User: A phenylalanine sits almost at the N-terminal tip of my target, a peptidase C39 domain-containing protein from Ruminococcus gnavus. How does the starting nanobody meet it?

Target: MFQKKVHYVSQLGSMDCGIACLTMILNYYGCKSDIVDIGAEIQIGRDGMTLAQMKKIAEKHGFKFAAYQYNHEEKNLIEYLPAILCNDSHYVVVDKTKKKGKYILFDPANGRRVVDFLELRNGYKDISCVRYSK

Starting nanobody: QVQLQESGGGSVQAGGSLKLSCAASGRTISEYDIGWFRQAPGQDREFVATISWDGIINYADSVKGRFTISRDNAKNTGYLQMNSLKPEDTAVYYCAAKYTDYETDKPDPTYWGQGTQVTVSS

Predicted starting complex, target first:
């Protein structure tokens, strides 16, 4: 089995970043669902998708979803990639690249870009969200 | 652009060992994942082992503990050490290389060697 890749999913509306990130992670682990299918499973409020809602959908698809604190240590983050990161208003997916210290950021609103760890540390909380099978 | 050539196959008795090599040319393989696959007559090609460009290793359950995949990027070569061989390990063994990249405009094909026969007699 060769190494898998995250495939970018754009958000459909301004409140859909969480649904898009979850769709990217579910598809990485083998669910063949698009953002419309995932979005139909839940009603999100005006503040967007919560982590509890992400967990509920992931578990419905037979996968474990948990949030892990990585304490802003790069080595701890790497263990959980690809992962969902968040700030107060937004969700993104992050994975490692072939270049040490460089990460690919999948922003459902703005596309893909390569960032260093300092950008992740400064822009997002020290909690990463991963999806995995039991 | 990557050419792979397997060597080290042959015939051994059950319990024996063989070491397969996968020599790459055309490009350096340090950024490629390397894999070994095998195919017995009348069967589909099956996964044996992979080693990623950053050193992550995976084995098929049927070979775990008996086979060891490795790579030497300086020699542009991948290896499969096969110990405690069984008649059911008899197959043509293929080396594969894949360049996995997040650049959306680049294809990421799998390159295959020609295969080397491994025969394990009881």
């Amino acid at each position: 089995m060769f190494q898998k890749k995250v495939h970018y999913v754009s958000q459909l509306g301004s409140m859909d970043c969480g649904i898009a990130c979850l769709t990217m992670i579910l598809n990485y682990y083998g669910c063949k669902s698009d953002i419309v299918d995932i979005g139909a499973e839940i009603q999100i409020g005006r503040d967007g998708m919560t982590l509890a809602q992400m967990k509920k959908i992931a578990e419905k698809h037979g996968f474990k979803f948990a949030a892990y604190q990585y304490n802003h240590e790069e080595k701890n983050l790497i263990e959980y990639l690809p992962a969902i990161l968040c700030n107060d208003s937004h969700y993104v997916v992050v994975d490692k690249t072939k270049k040490k210290g460089k990460y690919i950021l999948f922003d459902p609103a703005n596309g893909r870009r390569v960032v260093d760890f300092l950008e992740l540390r400064n822009g997002y909380k020290d909690i990463s969200c991963v999806r995995y099978s039991k | 652009q990557v050419q792979l050539q397997e060597s080290g196959g042959g015939s051994v008795q059950a319990g024996g060992s063989l070491k397969l090599s996968c020599a790459a040319s055309g490009r350096t393989i340090s950024e490629y994942d390397i894999g070994w696959f095998r195919q017995a007559p009348g069967q589909d090609r099956e996964f044996v082992a992979t080693i990623s460009w950053d050193g992550i290793i995976n084995y098929a359950d049927s070979v775990k503990g008996r086979f060891t995949i490795s790579r030497d990027n300086a020699k542009n070569t991948g290896y499969l050490q096969m110990n405690s061989l069984k008649p059911e390990d008899t197959a043509v063994y293929y080396c594969a290389a894949k360049y996995t990249d997040y650049e959306t405009d680049k294809p990421d094909p799998t390159y295959w060697g020609q295969g080397t026969q491994v025969t394990v007699s009881s």

Advisor: Every effect here is judged from a predicted interface, so structures and outcomes alike are computed, not measured. Numbering is sequential along each chain, with no antibody scheme.

That residue, target Phe2, is surrounded by binder Asp33 in CDR1, framework Phe37, Thr50 in CDR2, and Ala96, Lys98 and Thr110 in CDR3. The binder's loops also reach the target's Lys5, Lys96 and Lys98.

User: Does the binder attach better after mutating its lysine 98 to tryptophan?

Advisor: No, it is predicted to attach less well. Binder Lys98 lies against target Phe2, and with tryptophan no reliable arrangement emerges. The bulky indole may crowd the phenylalanine.

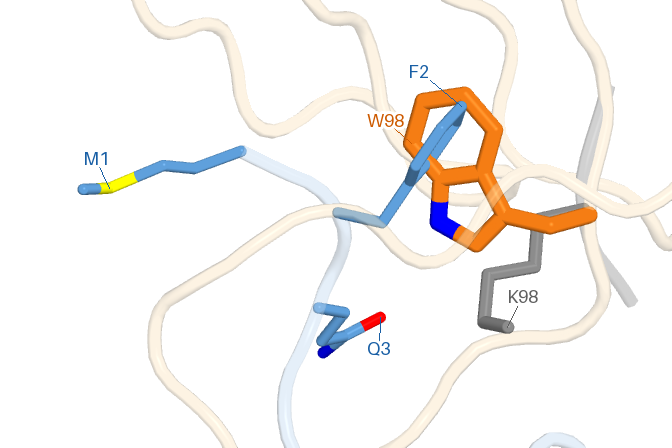
Lysine 98 to tryptophan, overlaid on the earlier pose, with the old side chain gray, the new one orange, and target Met1, Phe2 and Gln3 blue. Only one of the repeated predictions is pictured each time, with dashes for its possible hydrogen bonds; the text counts only contacts that most of the models share.

User: What is the net effect of glycine 35 to aspartate, serine 52 to glutamate and aspartate 101 to glutamine?

Advisor: A net loss in predicted binding. Binder Gly35 and Ser52 graze target Phe2 and Gln3 respectively, while binder Asp101 makes a backbone hydrogen bond to target Lys5. This candidate cannot be placed with confidence, and no single mutation can be blamed.

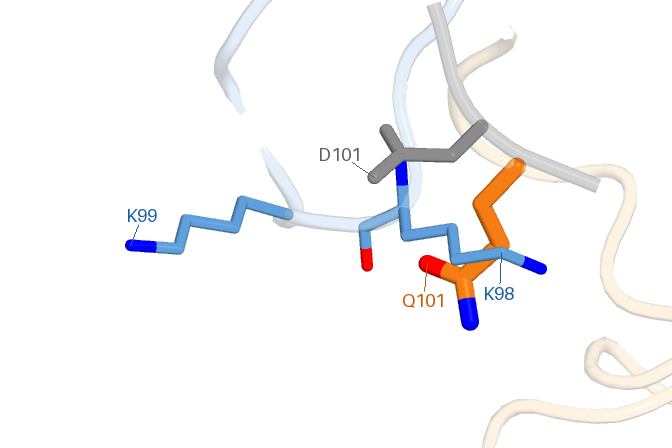
Aspartate 101 to glutamine, overlaid on the earlier pose, with target Lys98 and Lys99.

User: Does binding survive glycine 35 to valine intact?

Advisor: No, it weakens in the prediction, with no dependable pose. Glycine only brushes target Phe2, so its lack of a side chain may leave room that the ring needs.

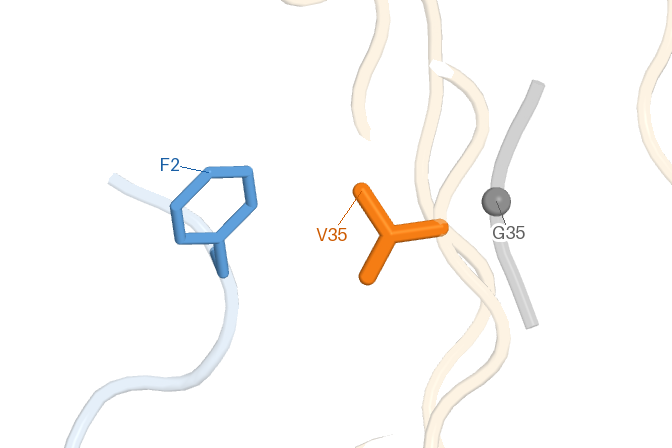
Glycine 35 to valine, with target Phe2.

User: Does aspartate 33 to glycine improve binding, or is it a liability?

Advisor: It's a predicted liability. Binder Asp33 rests against target Phe2, and without its side chain the complex is uncertain. Glycine probably removes one wall around the ring and may loosen CDR1.

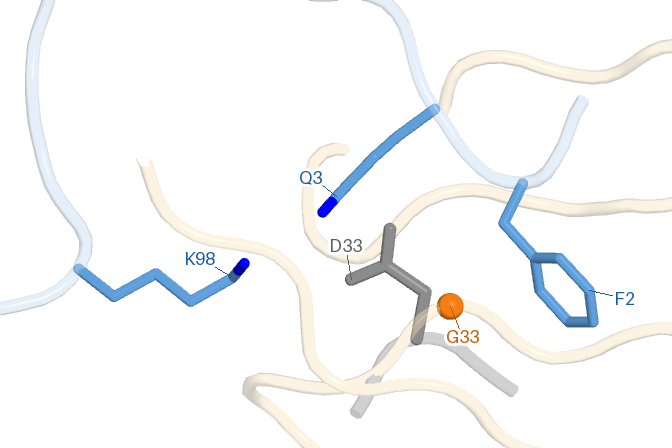
Aspartate 33 to glycine, with target Phe2, Gln3 and Lys98.

User: Should lysine 98 to isoleucine with tyrosine 102 to phenylalanine be avoided?

Advisor: Yes, computed binding drops. Before the change, binder Lys98 meets target Phe2, while binder Tyr102 lies against target Lys5, Val6, Asp95, Ile104 and Phe106. The candidate has no trustworthy pose, and this pairing alone cannot separate the two effects.

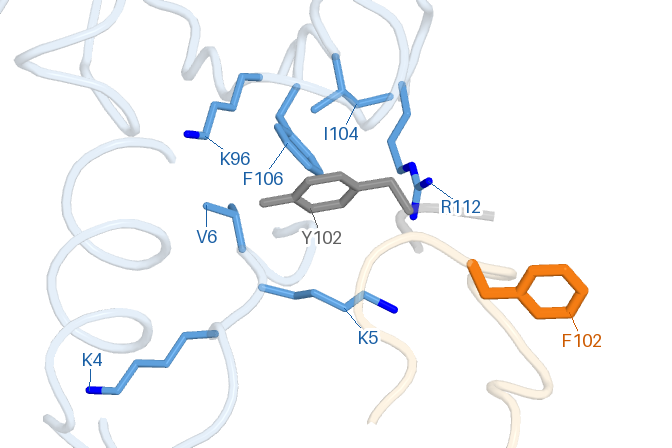
Tyrosine 102 to phenylalanine, overlaid on the earlier pose, with target residues including Lys5, Val6, Ile104 and Phe106.

User: Is attachment better after aspartate 101 to tyrosine and aspartate 108 to tryptophan?

Advisor: No, it is expected to be poorer. Both aspartates hold target Lys5, Asp101 through a backbone hydrogen bond and Asp108 through a salt bridge. Losing negative charge beside that lysine is a plausible cause, though the new contacts are unresolved.

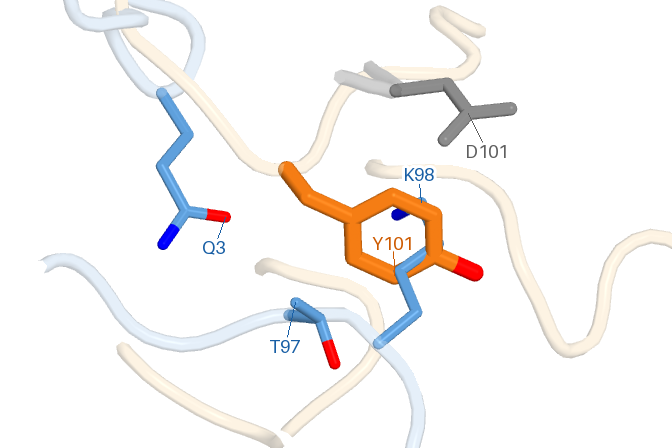
Aspartate 101 to tyrosine, overlaid on the earlier pose, with target Gln3, Thr97 and Lys98.

User: What is the net effect of isoleucine 56 to leucine?

Advisor: Essentially none on predicted binding. Binder Ile56 just reaches target Lys96, and leucine makes no lasting contact, which suggests a peripheral position. The mutation is not kept.

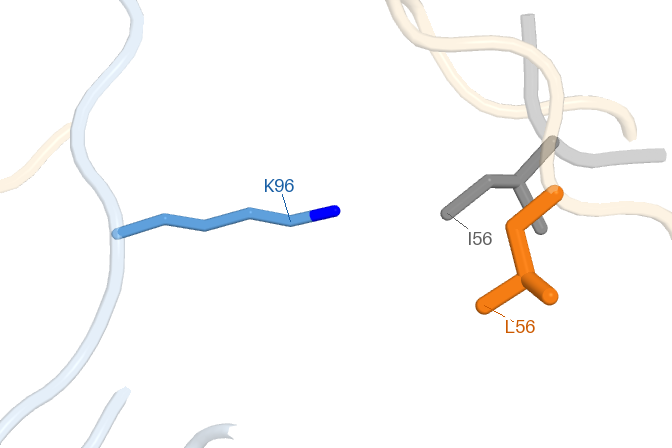
Isoleucine 56 to leucine, with target Lys96.

User: Does binding survive threonine 50 to tryptophan intact?

Advisor: Yes, modelled binding is about as before, but the pose shifts. Binder Thr50 hydrogen-bonds to the backbone of target Met1 and touches Phe2, whereas tryptophan finds no steady partner. Binder Asp33 and Phe37 leave target Phe2 as Arg27 meets it, and binder Glu31 moves from target Lys98 to Lys5. These exchanges may cancel out. The starting design remains the current lead.

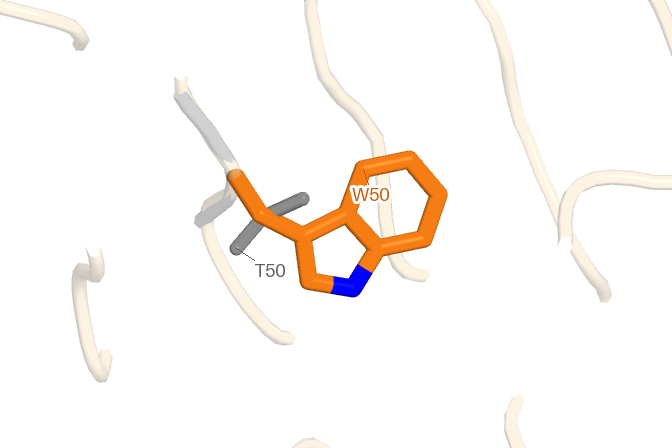
Threonine 50 to tryptophan, with the old binder overlaid on the new pose and no target residue near enough to draw.

User: Does tyrosine 102 to phenylalanine alone improve binding, or is it a liability?

Advisor: It improves predicted binding greatly, and this candidate becomes the current lead. Tyrosine's hydrogen bonds to target Val6, Asp95 and Arg112 disappear, and the ring now lies against target Lys5, Lys96, Thr97 and Lys98. Binder Asp33 gains a hydrogen bond to target Gln3, and binder Thr104 one to target Lys5, although binder Phe47 leaves target Met1.

Without its hydroxyl, the ring may settle more easily along the lysines' hydrocarbon stems. The result also points to isoleucine 98 as the problem in the earlier pairing.

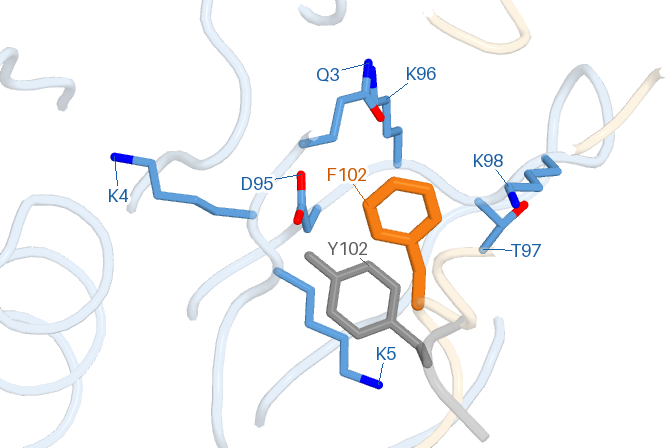
Tyrosine 102 to phenylalanine, with target residues including Lys5, Asp95, Lys96, Thr97 and Lys98.

User: Should threonine 104 to glutamine with aspartate 105 to phenylalanine be avoided?

Advisor: Yes, predicted binding drops sharply, leaving no clear pose. In the current lead, binder Thr104 has its backbone bond to target Lys5. Binder Asp105 touches target His7, hydrogen-bonds to the Tyr8 backbone and forms a salt bridge with Arg112. Phenylalanine cannot supply those polar interactions, though either mutation could contribute.

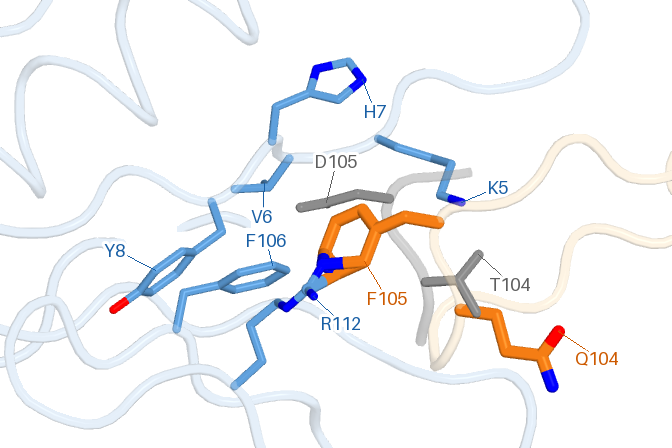
Threonine 104 to glutamine and aspartate 105 to phenylalanine, with target residues including Lys5, His7, Tyr8 and Arg112.

User: Does the binder attach better with just aspartate 105 to leucine?

Advisor: No, it is predicted to attach far less well, and its placement becomes uncertain. Leucine has roughly aspartate's shape but no carboxylate to offer target Tyr8 or Arg112, so polarity seems to matter here.

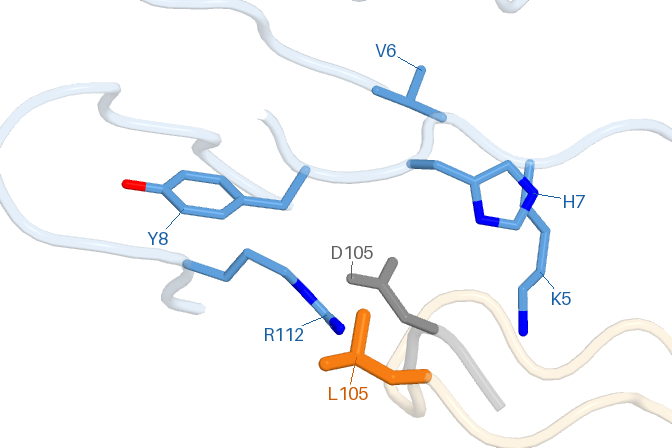
Aspartate 105 to leucine, with target Lys5, Val6, His7, Tyr8 and Arg112.

User: What is the net effect of alanine 97 to threonine, threonine 104 to serine and lysine 106 to glutamate?

Advisor: A net gain in computed binding, and all three join the current lead. Their contacts hardly change: binder position 97 still skims target Phe2, and positions 104 and 106 keep their backbone bonds to target Lys5. Binder Phe47 regains target Met1, while binder Trp53 leaves target Lys96 and binder Asp105 loses its salt bridge. Glutamate may suit the positive surroundings, but the contacts don't clearly explain the gain.

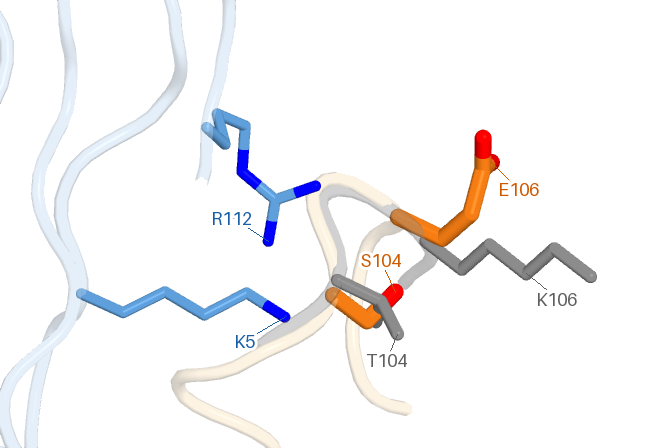
Threonine 104 to serine and lysine 106 to glutamate, with target Lys5 and Arg112.

User: Does binding survive threonine 110 to aspartate intact?

Advisor: No, it is predicted to weaken severely, with no convincing pose. Binder Thr110 presses against target Phe2. Aspartate lacks threonine's methyl group and brings a charge that is probably costly to bury beside a hydrophobic ring.

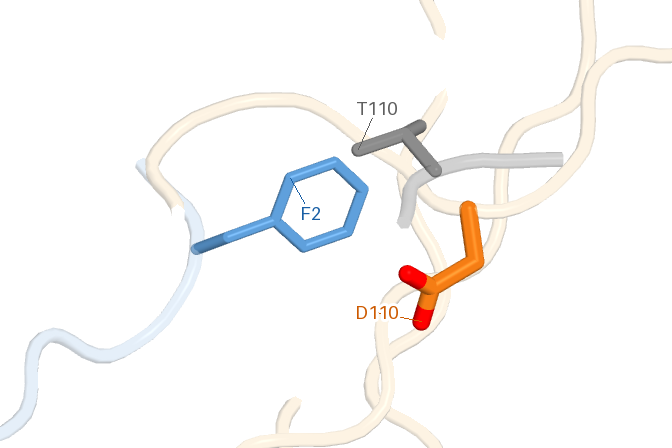
Threonine 110 to aspartate, overlaid on the earlier pose, with target Phe2.

User: Does aspartate 54 to glutamate with threonine 100 to isoleucine improve binding, or is it a liability?

Advisor: It improves modelled binding, so both are carried forward. In the preceding lead, Asp54 only grazes target Gln3 and Lys96, whereas the longer glutamate forms a salt bridge with Lys96. Binder Ile100 keeps threonine's contact with target Lys5 and backbone bond to target Lys98, and adds packing against Gln3. Extra reach, extra nonpolar surface or both could be responsible.

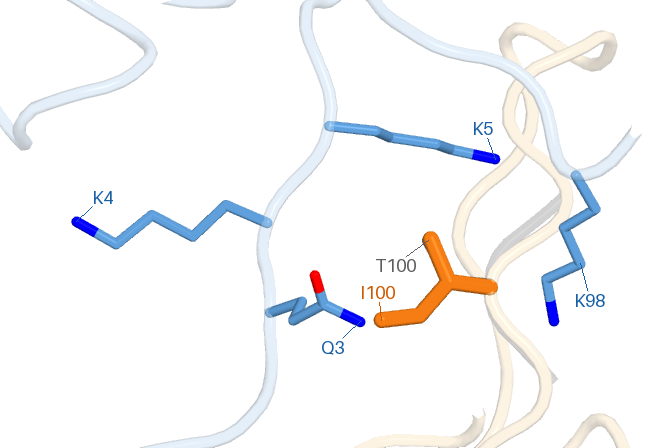
Threonine 100 to isoleucine, with target Gln3, Lys4, Lys5 and Lys98.

User: Should tryptophan 53 to aspartate be avoided?

Advisor: No, it boosts predicted binding and is kept. Tryptophan leans on target Lys98, while aspartate forms a salt bridge with it and a hydrogen bond with target Gln3. Binder Asp33 also engages Gln3 more fully, though binder Ile100 loses its backbone bond to target Lys98. Charge pairing appears to be worth more here than aromatic bulk.

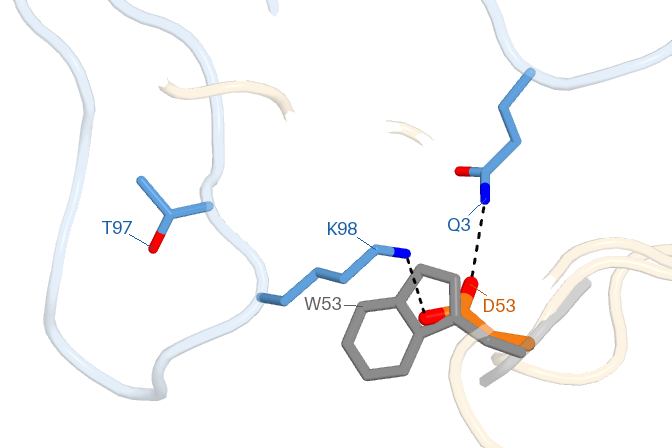
Tryptophan 53 to aspartate, with target Gln3, Thr97 and Lys98.

User: Is attachment better after glycine 35 to leucine and serine 104 to asparagine?

Advisor: No, it is expected to be far poorer, and no pose is well defined. Binder Gly35 borders target Phe2, and binder Ser104 makes a backbone bond to target Lys5. Crowding by leucine would fit the valine result, but asparagine may also contribute.

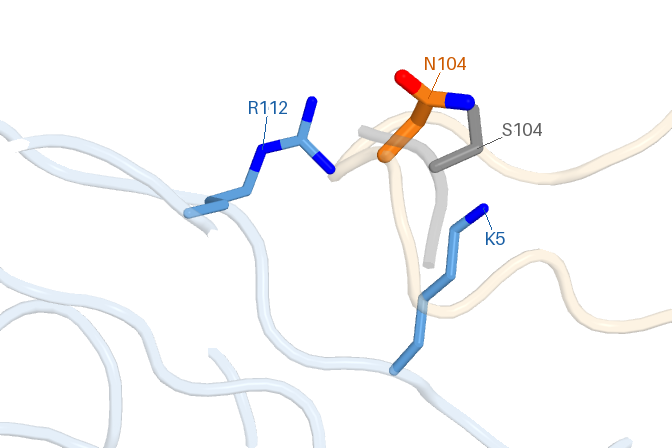
Serine 104 to asparagine, overlaid on the earlier pose, with target Lys5 and Arg112.

User: Which candidate is best overall, and what does this target want from a binder?

Advisor: The best carries Asp53, Glu54, Thr97, Ile100, Phe102, Ser104 and Glu106, and is predicted to bind far better than the start, through a confidently modelled interface.

Its sequence is: QVQLQESGGGSVQAGGSLKLSCAASGRTISEYDIGWFRQAPGQDREFVATISDEGIINYADSVKGRFTISRDNAKNTGYLQMNSLKPEDTAVYYCATKYIDFESDEPDPTYWGQGTQVTVSS

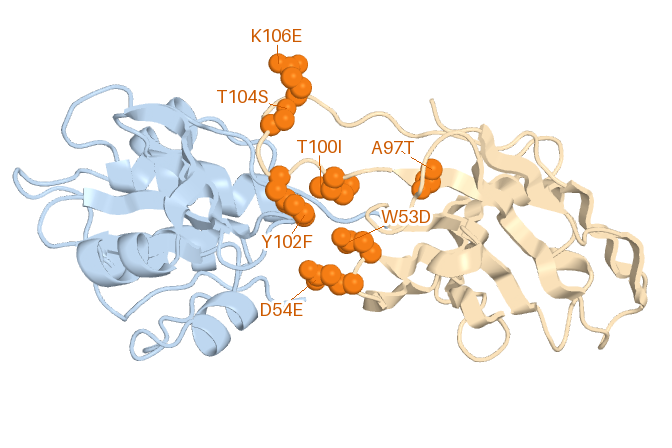
The whole final complex, with the target pale blue, the binder pale orange and side chains that differ from the start as orange spheres.

The predictions favor a snug pocket for target Phe2, lined by binder Asp33, Phe37, Thr50, Ala96, Lys98 and Thr110, with Gly35 leaving space. They favor acidic partners for the target's lysines: binder Asp53 for Lys98, Glu54 for Lys96, Glu103 for Lys99 and Asp108 for Lys5. In CDR3, they prefer phenylalanine to tyrosine at 102, backbone hydrogen bonds to target Lys5, and aspartate at 105 to bond with target His7 and Tyr8.

They argue against enlarging binder Gly35, stripping Asp33 of its side chain, replacing binder Lys98 with a bulky hydrophobic residue, or making position 105 nonpolar. Acidic side chains appear to help where they face lysines, but aspartate is best kept out of position 110, against the target's phenylalanine.